# Tuning an antibody Fv against an archaeal acylphosphatase

The target, an acylphosphatase sequence from unclassified Candidatus Micrarchaeota: MACKRFVFEGRVQGVCFREKAARVARELGVKGWVRNLSGGGVECVVEGDAGEFLERVKNLSFPVRVDRVTQQDCAPERFDGFKVRASK

The starting Fv: VH: QVQLQESGPGLVKPSETLSLTCTVSGGSSSSSVYHWGWIRQPPGKGLEWIGSIYYNGYADYNPSLKSRVTISVDTSKNQFSLKMNSMTAADTAVYYCAREEMTPVSPNIGEYVLVIKYWGQGTLVTVSS VL: QSALTQPPSVSGAPGQRVAISCTGSSANIGTNNPVHWYQQLPRTAPKLLIYGNSGRASGVPDRFSGSQSGTSASLVITGLQPEDEADYFCQSYDSSLGGYVFGTGTKVTVL

Every structure, and every gain, loss or tie in binding, was computed rather than measured. H: and L: mark the antibody's heavy and light chains, each numbered sequentially; unprefixed residues are the target's.

In the starting model, CDR-H3 ran along the strand from Val66 to Gln71, pairing backbone to backbone and reaching the helix at Leu54 and Lys58. CDR-H2 met loop residues Arg11, Ser61 and Phe62, while the light chain touched Glu9, Arg65 and Arg68.

## 1. H:p.Glu111Ile

Predicted binding after H:p.Glu111Ile was sharply reduced relative to the starting design. This CDR-H3 glutamate had formed a salt bridge with Arg68 and lain against Thr70. Isoleucine cannot pair with a charge, which may have mattered in this background, but the variant gave no reliable pose to inspect.

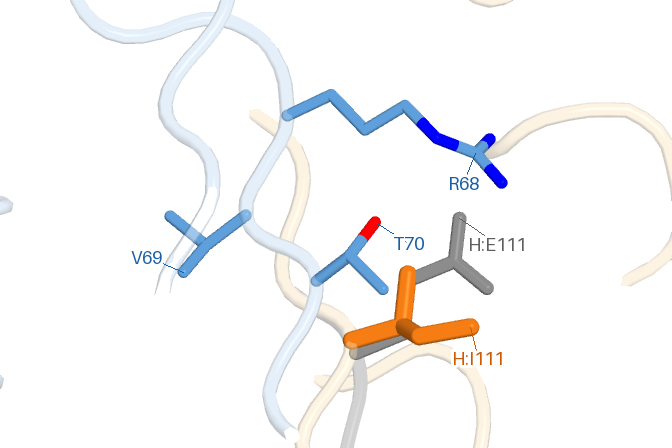
H:p.Glu111Ile beside Arg68, Val69 and Thr70, with the old side chain gray, the new one orange and target residues blue. Each close-up shows one of several predicted models, with close polar atoms joined by dashes; only those that persist from model to model count as bonds in the text.

## 2. H:p.Met102Ala/H:p.Gly110Tyr/H:p.Tyr112Phe

In the model, H:p.Met102Ala/H:p.Gly110Tyr/H:p.Tyr112Phe made the binder far less sticky. Within CDR-H3, H:Met102 had rested on Lys58 and Val66, H:Gly110 had bonded to the Gln71 backbone, and H:Tyr112 had covered Leu54, Lys58 and Val69. No trustworthy complex emerged, and no single swap could be blamed.

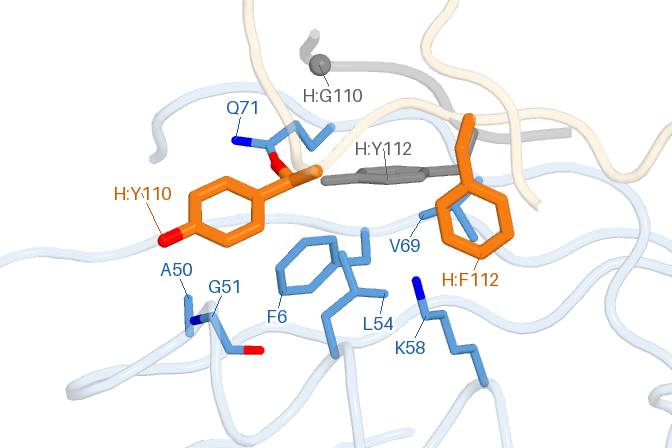
H:p.Gly110Tyr and H:p.Tyr112Phe with Leu54, Lys58, Val69 and Gln71.

## 3. H:p.Tyr112Leu

One would expect the H:p.Tyr112Leu variant to bind more weakly than the incumbent, still the starting design. Leucine kept the backbone hydrogen bond to Val69 but lost the ring's packing against Leu54, Lys58 and Val69. CDR-H2 also loosened around Phe62. In this pose, the smaller side chain apparently left useful surface uncovered.

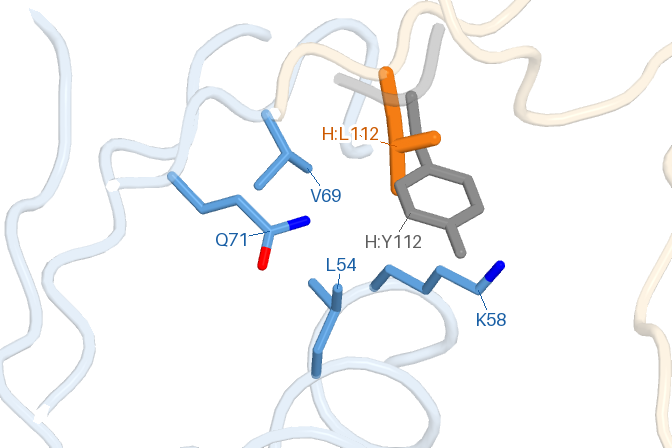
H:p.Tyr112Leu with Leu54, Lys58, Val69 and Gln71.

## 4. H:p.Tyr54Asn

H:p.Tyr54Asn rendered the binder much less potent in the prediction. This CDR-H2 tyrosine had hydrogen-bonded to Arg11 while leaning on Ser61 and Phe62. Asparagine probably lacked the reach and surface to do both, although the pose was too uncertain to confirm that.

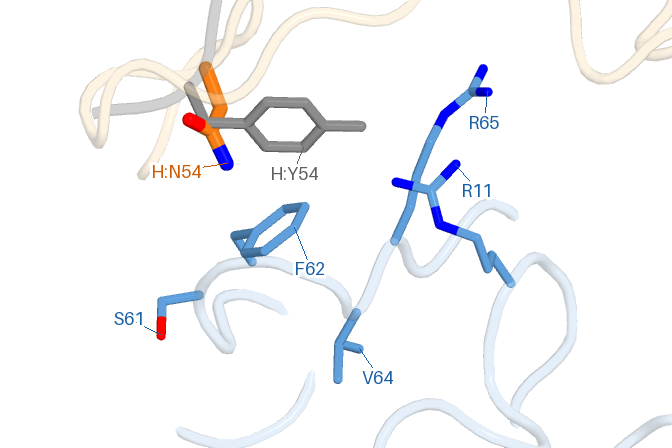
H:p.Tyr54Asn with Arg11, Ser61, Phe62 and Arg65.

## 5. H:p.Val33His/H:p.Met102Tyr/L:p.Asn32Arg

Together, H:p.Val33His/H:p.Met102Tyr/L:p.Asn32Arg yielded a far looser predicted binder. In CDR-H1, H:His33 hydrogen-bonded to Asn59, where valine had packed. H:Tyr102 added bonds to the Lys58 and Val66 backbones, and L:Arg32 in CDR-L1 traded hydrogen bonds with Glu9 and Arg68 for a Glu9 salt bridge. However, H:Tyr54 lost its packing on Ser61 and Phe62, so the local gains may have cost CDR-H2 its seating.

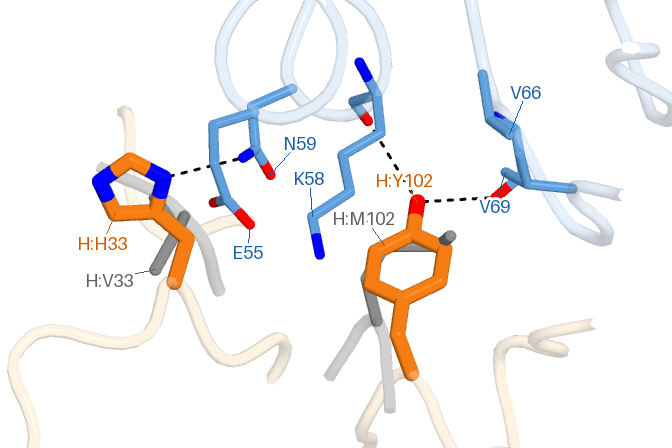
H:p.Val33His and H:p.Met102Tyr with Lys58, Asn59 and Val66.

## 6. H:p.Tyr58Gly

The computed outlook for H:p.Tyr58Gly was positive, and it became the incumbent. The CDR-H2 ring had pressed on Phe62, which glycine only grazed. H:Asn56 switched from the Phe62 backbone to Asn59, H:Val33 reached Lys58, and H:Tyr54 let go of Arg11 and Ser61. Removing bulk, or adding flexibility, perhaps let the heavy chain settle toward the helix.

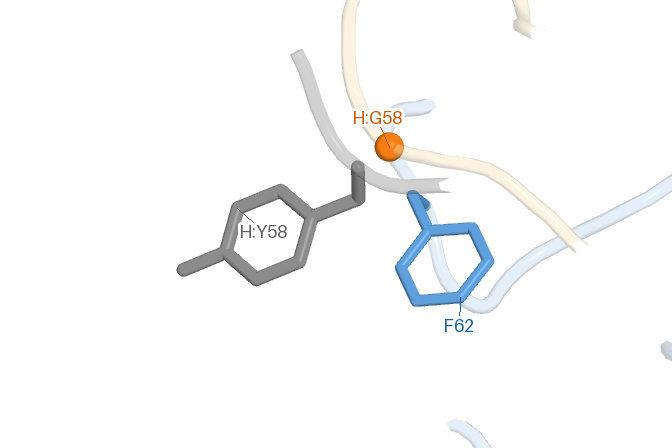
H:p.Tyr58Gly beside Phe62.

## 7. H:p.Asp60Glu

With H:p.Asp60Glu, modelled binding fell. The CDR-H2 aspartate had paired with Arg11; glutamate bridged both Arg11 and Arg65, but H:Asn56 lost hydrogen bonds to Asn59 and the Leu60 backbone. The longer acid may have nudged the loop out of place despite its extra salt bridge.

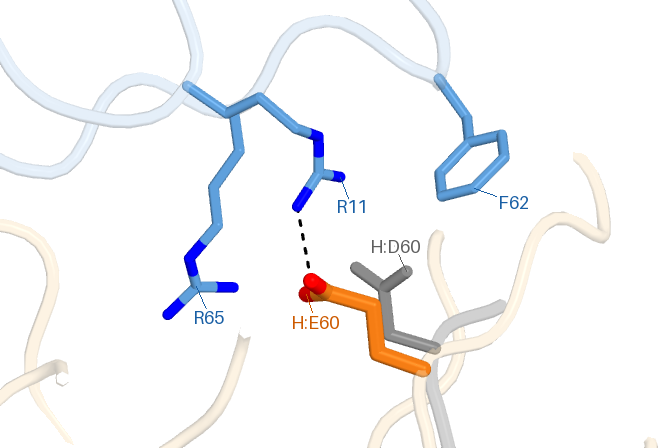
H:p.Asp60Glu with Arg11, Phe62 and Arg65.

## 8. H:p.Ser31Arg

H:p.Ser31Arg left the binder about as sticky as before in the model, and was not kept. The CDR-H1 serine had merely brushed Glu55, whereas arginine reached Glu52. That peripheral salt bridge may have been worth little, or been offset by lost contacts with Lys58 and Asn59.

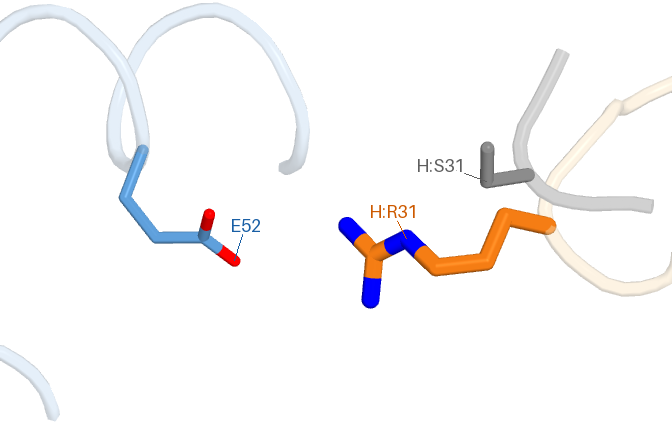
H:p.Ser31Arg beside Glu52.

## 9. H:p.Asn56Asp

The H:p.Asn56Asp variant would be expected to bind about as tightly as the incumbent, which stayed. Asparagine had bonded to Asn59 and Leu60; aspartate instead lay against Ser61 and bonded to the Phe62 backbone, while H:Tyr54 regained Arg11. The two arrangements seemed interchangeable.

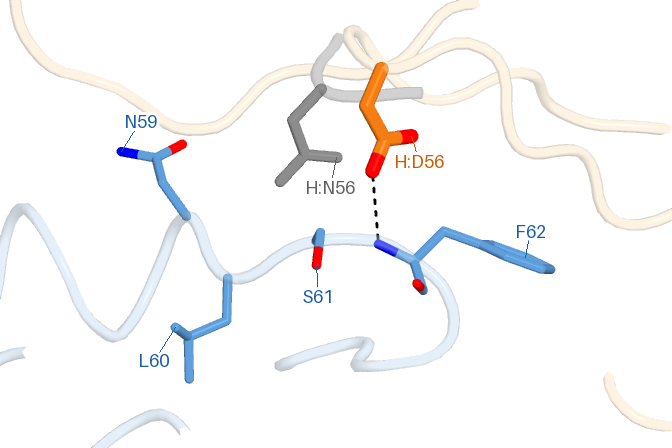
H:p.Asn56Asp with Asn59, Leu60, Ser61 and Phe62.

## 10. H:p.Asp60Ala

H:p.Asp60Ala cut predicted potency severely. The Arg11 salt bridge vanished, alanine found no lasting partner, and H:Val33 and H:Asn56 lost contacts with the helix. Together with the glutamate result, this suggested that both the charge and the short reach of aspartate mattered.

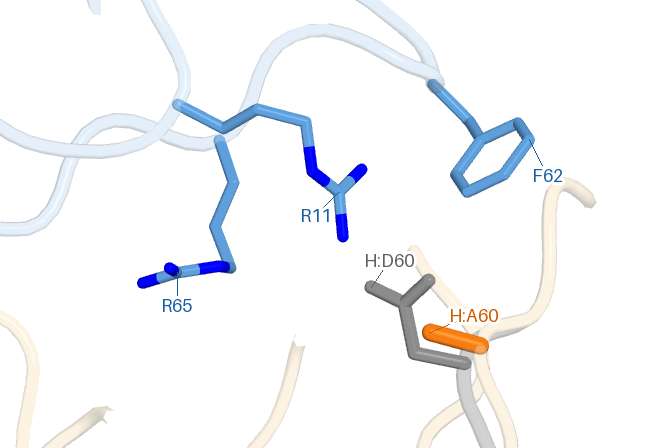
H:p.Asp60Ala with Arg11, Phe62 and Arg65.

## 11. H:p.Asp60Asn/H:p.Tyr112Asp/L:p.Tyr93His

H:p.Asp60Asn/H:p.Tyr112Asp/L:p.Tyr93His gave a much looser computed binder, in a shifted pose. Neutral H:Asn60 scarcely reached Arg11, H:Asp112 left the Val69 backbone for Cys16, and L:His93 in CDR-L3 met Phe62 instead of Arg65 and Asp67. Losing the Arg11 salt bridge plausibly contributed, but the effects could not be separated.

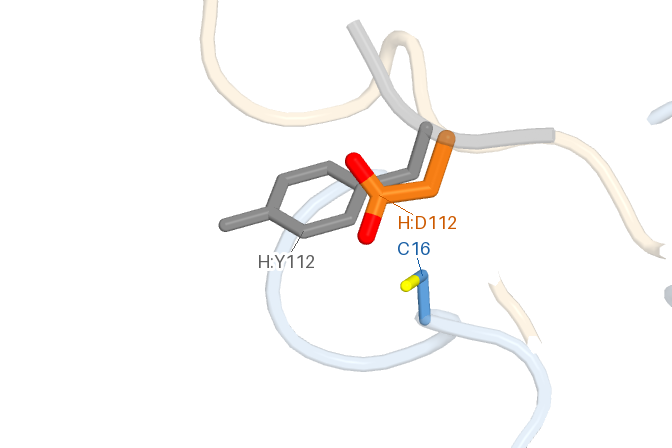
H:p.Tyr112Asp beside Cys16, with the old binder superposed on the new pose.

## 12. H:p.Tyr112Leu

Applied to the incumbent carrying H:Gly58, H:p.Tyr112Leu improved predicted binding and was carried forward. Here the tyrosine already lacked its original packing, and both residues simply made the backbone bond to Val69. Leucine thus had less to lose than in variant 3, although the contacts did not explain the gain.

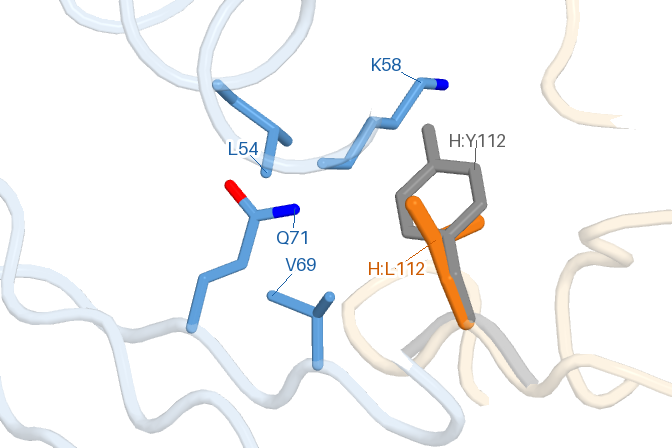
H:p.Tyr112Leu with Leu54, Lys58, Val69 and Gln71.

## 13. H:p.Ser31Thr

The modelled outlook for H:p.Ser31Thr was neutral, so the incumbent stood. Serine's glancing touch on Glu55 gave way to no stable contact, and H:Leu112 replaced H:Val33 against Lys58. As with arginine, this edge position appeared to matter little.

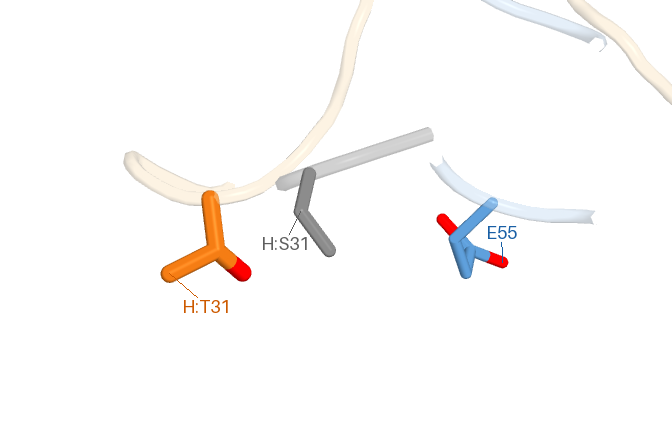
H:p.Ser31Thr beside Glu55.

## 14. H:p.His35Ile/H:p.Met102His/L:p.Tyr93Arg

H:p.His35Ile/H:p.Met102His/L:p.Tyr93Arg made the binder stickier in the model and became the incumbent. H:Ile35 in CDR-H1 only skimmed Arg65, as histidine had. Where methionine had packed on Val66, H:His102 bonded to that residue's backbone and lay against Lys58. L:Arg93 kept tyrosine's packing on Arg65 and Asp67 and added a salt bridge to Asp67, despite the like charge of Arg65 nearby. Either new polar contact could have helped, but no swap was tested alone.

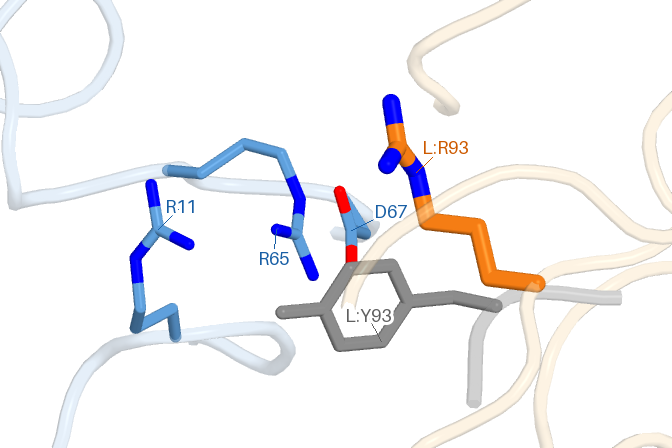
L:p.Tyr93Arg with Arg11, Arg65 and Asp67.

## 15. H:p.Gly110Gln

One would expect the H:p.Gly110Gln variant to match the incumbent in affinity, and it was not adopted. Both residues bonded to Gln71 through their own backbone, and H:Ile109 now joined in. A main-chain contact would explain why adding this side chain mattered little.

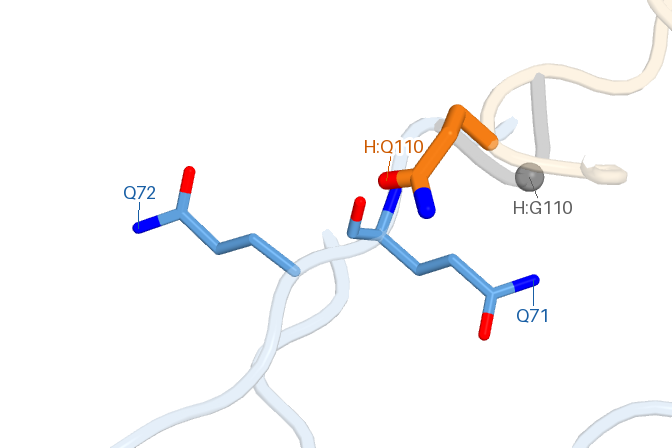
H:p.Gly110Gln with Gln71 and Gln72.

## 16. H:p.Glu111Ile

On this incumbent, H:p.Glu111Ile left predicted potency essentially unchanged and was not retained. The Arg68 salt bridge disappeared, and isoleucine made only faint contact with Arg68, Val69 and Thr70. The swaps accumulated since variant 1 had presumably made that bridge dispensable.

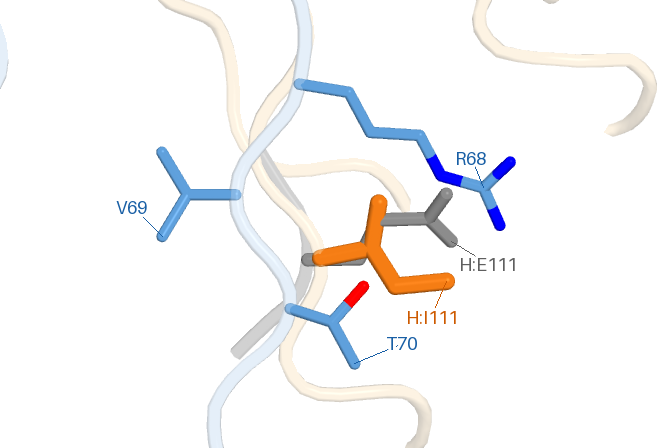
H:p.Glu111Ile with Arg68, Val69 and Thr70.

## 17. H:p.Gly110Gln/H:p.Glu111Ile/L:p.Pro34Asp

H:p.Gly110Gln/H:p.Glu111Ile/L:p.Pro34Asp yielded a binder computed to be equivalent to the incumbent, which remained. H:Gln110 bonded to and packed against Gln71, and H:Ile111 rested on Arg68. In CDR-L1, L:Asp34 replaced proline's packing on Arg68 with a salt bridge. The arginine's acidic partner had changed chains without evident benefit.

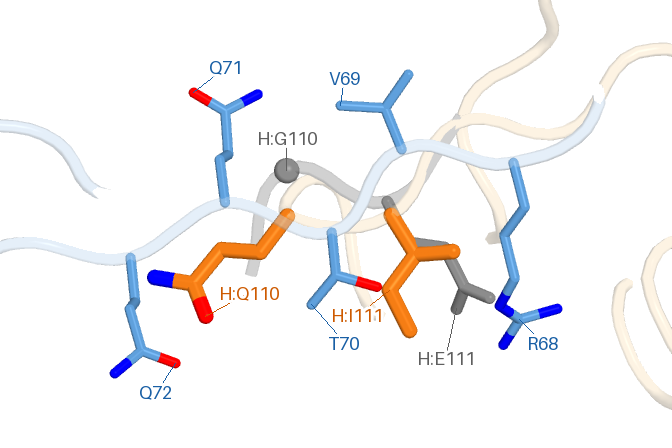
H:p.Gly110Gln and H:p.Glu111Ile with Arg68, Thr70 and Gln71.

## What the target wants

The best design was variant 14, carrying H:p.His35Ile/H:p.Tyr58Gly/H:p.Met102His/H:p.Tyr112Leu/L:p.Tyr93Arg. It was predicted to bind far better than the start, with a confidently modelled interface.

Its sequence: VH: QVQLQESGPGLVKPSETLSLTCTVSGGSSSSSVYIWGWIRQPPGKGLEWIGSIYYNGGADYNPSLKSRVTISVDTSKNQFSLKMNSMTAADTAVYYCAREEHTPVSPNIGELVLVIKYWGQGTLVTVSS VL: QSALTQPPSVSGAPGQRVAISCTGSSANIGTNNPVHWYQQLPRTAPKLLIYGNSGRASGVPDRFSGSQSGTSASLVITGLQPEDEADYFCQSRDSSLGGYVFGTGTKVTVL

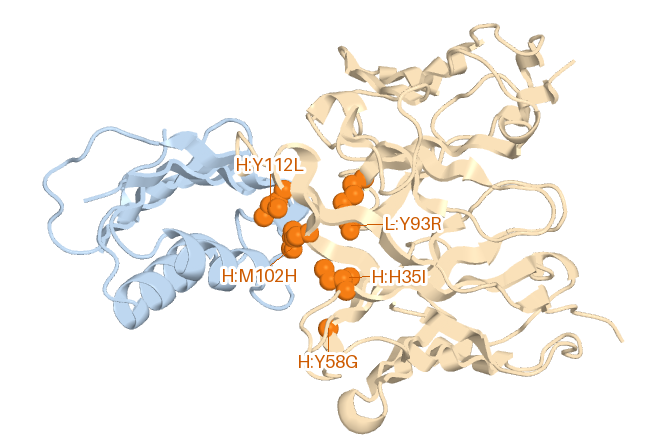
The final complex, with the target pale blue, the binder pale orange and the changed side chains as orange spheres.

The predictions favored a CDR-H3 paired with the target's strand, with backbone bonds from H:Leu114 to Asp67, H:Leu112 to Val69 and H:Gly110 to Gln71. Around Arg11 and Phe62, they favored a short acid at H:60, tyrosine at H:54 and glycine at H:58. At H:112 they preferred a hydrophobic residue, with leucine beating tyrosine only once H:Gly58 was present. Histidine at H:102, facing Lys58 and Val66, and arginine at L:93, facing Asp67, were favored as a package with H:Ile35.

H:31 and H:56 tolerated the swaps tried, as did H:110 and H:111 in the improved background. The models argued against lengthening or neutralizing H:Asp60, shrinking H:Tyr54 to asparagine, and adding polar contacts at the expense of CDR-H2's fit. An extra salt bridge did not by itself guarantee better predicted binding.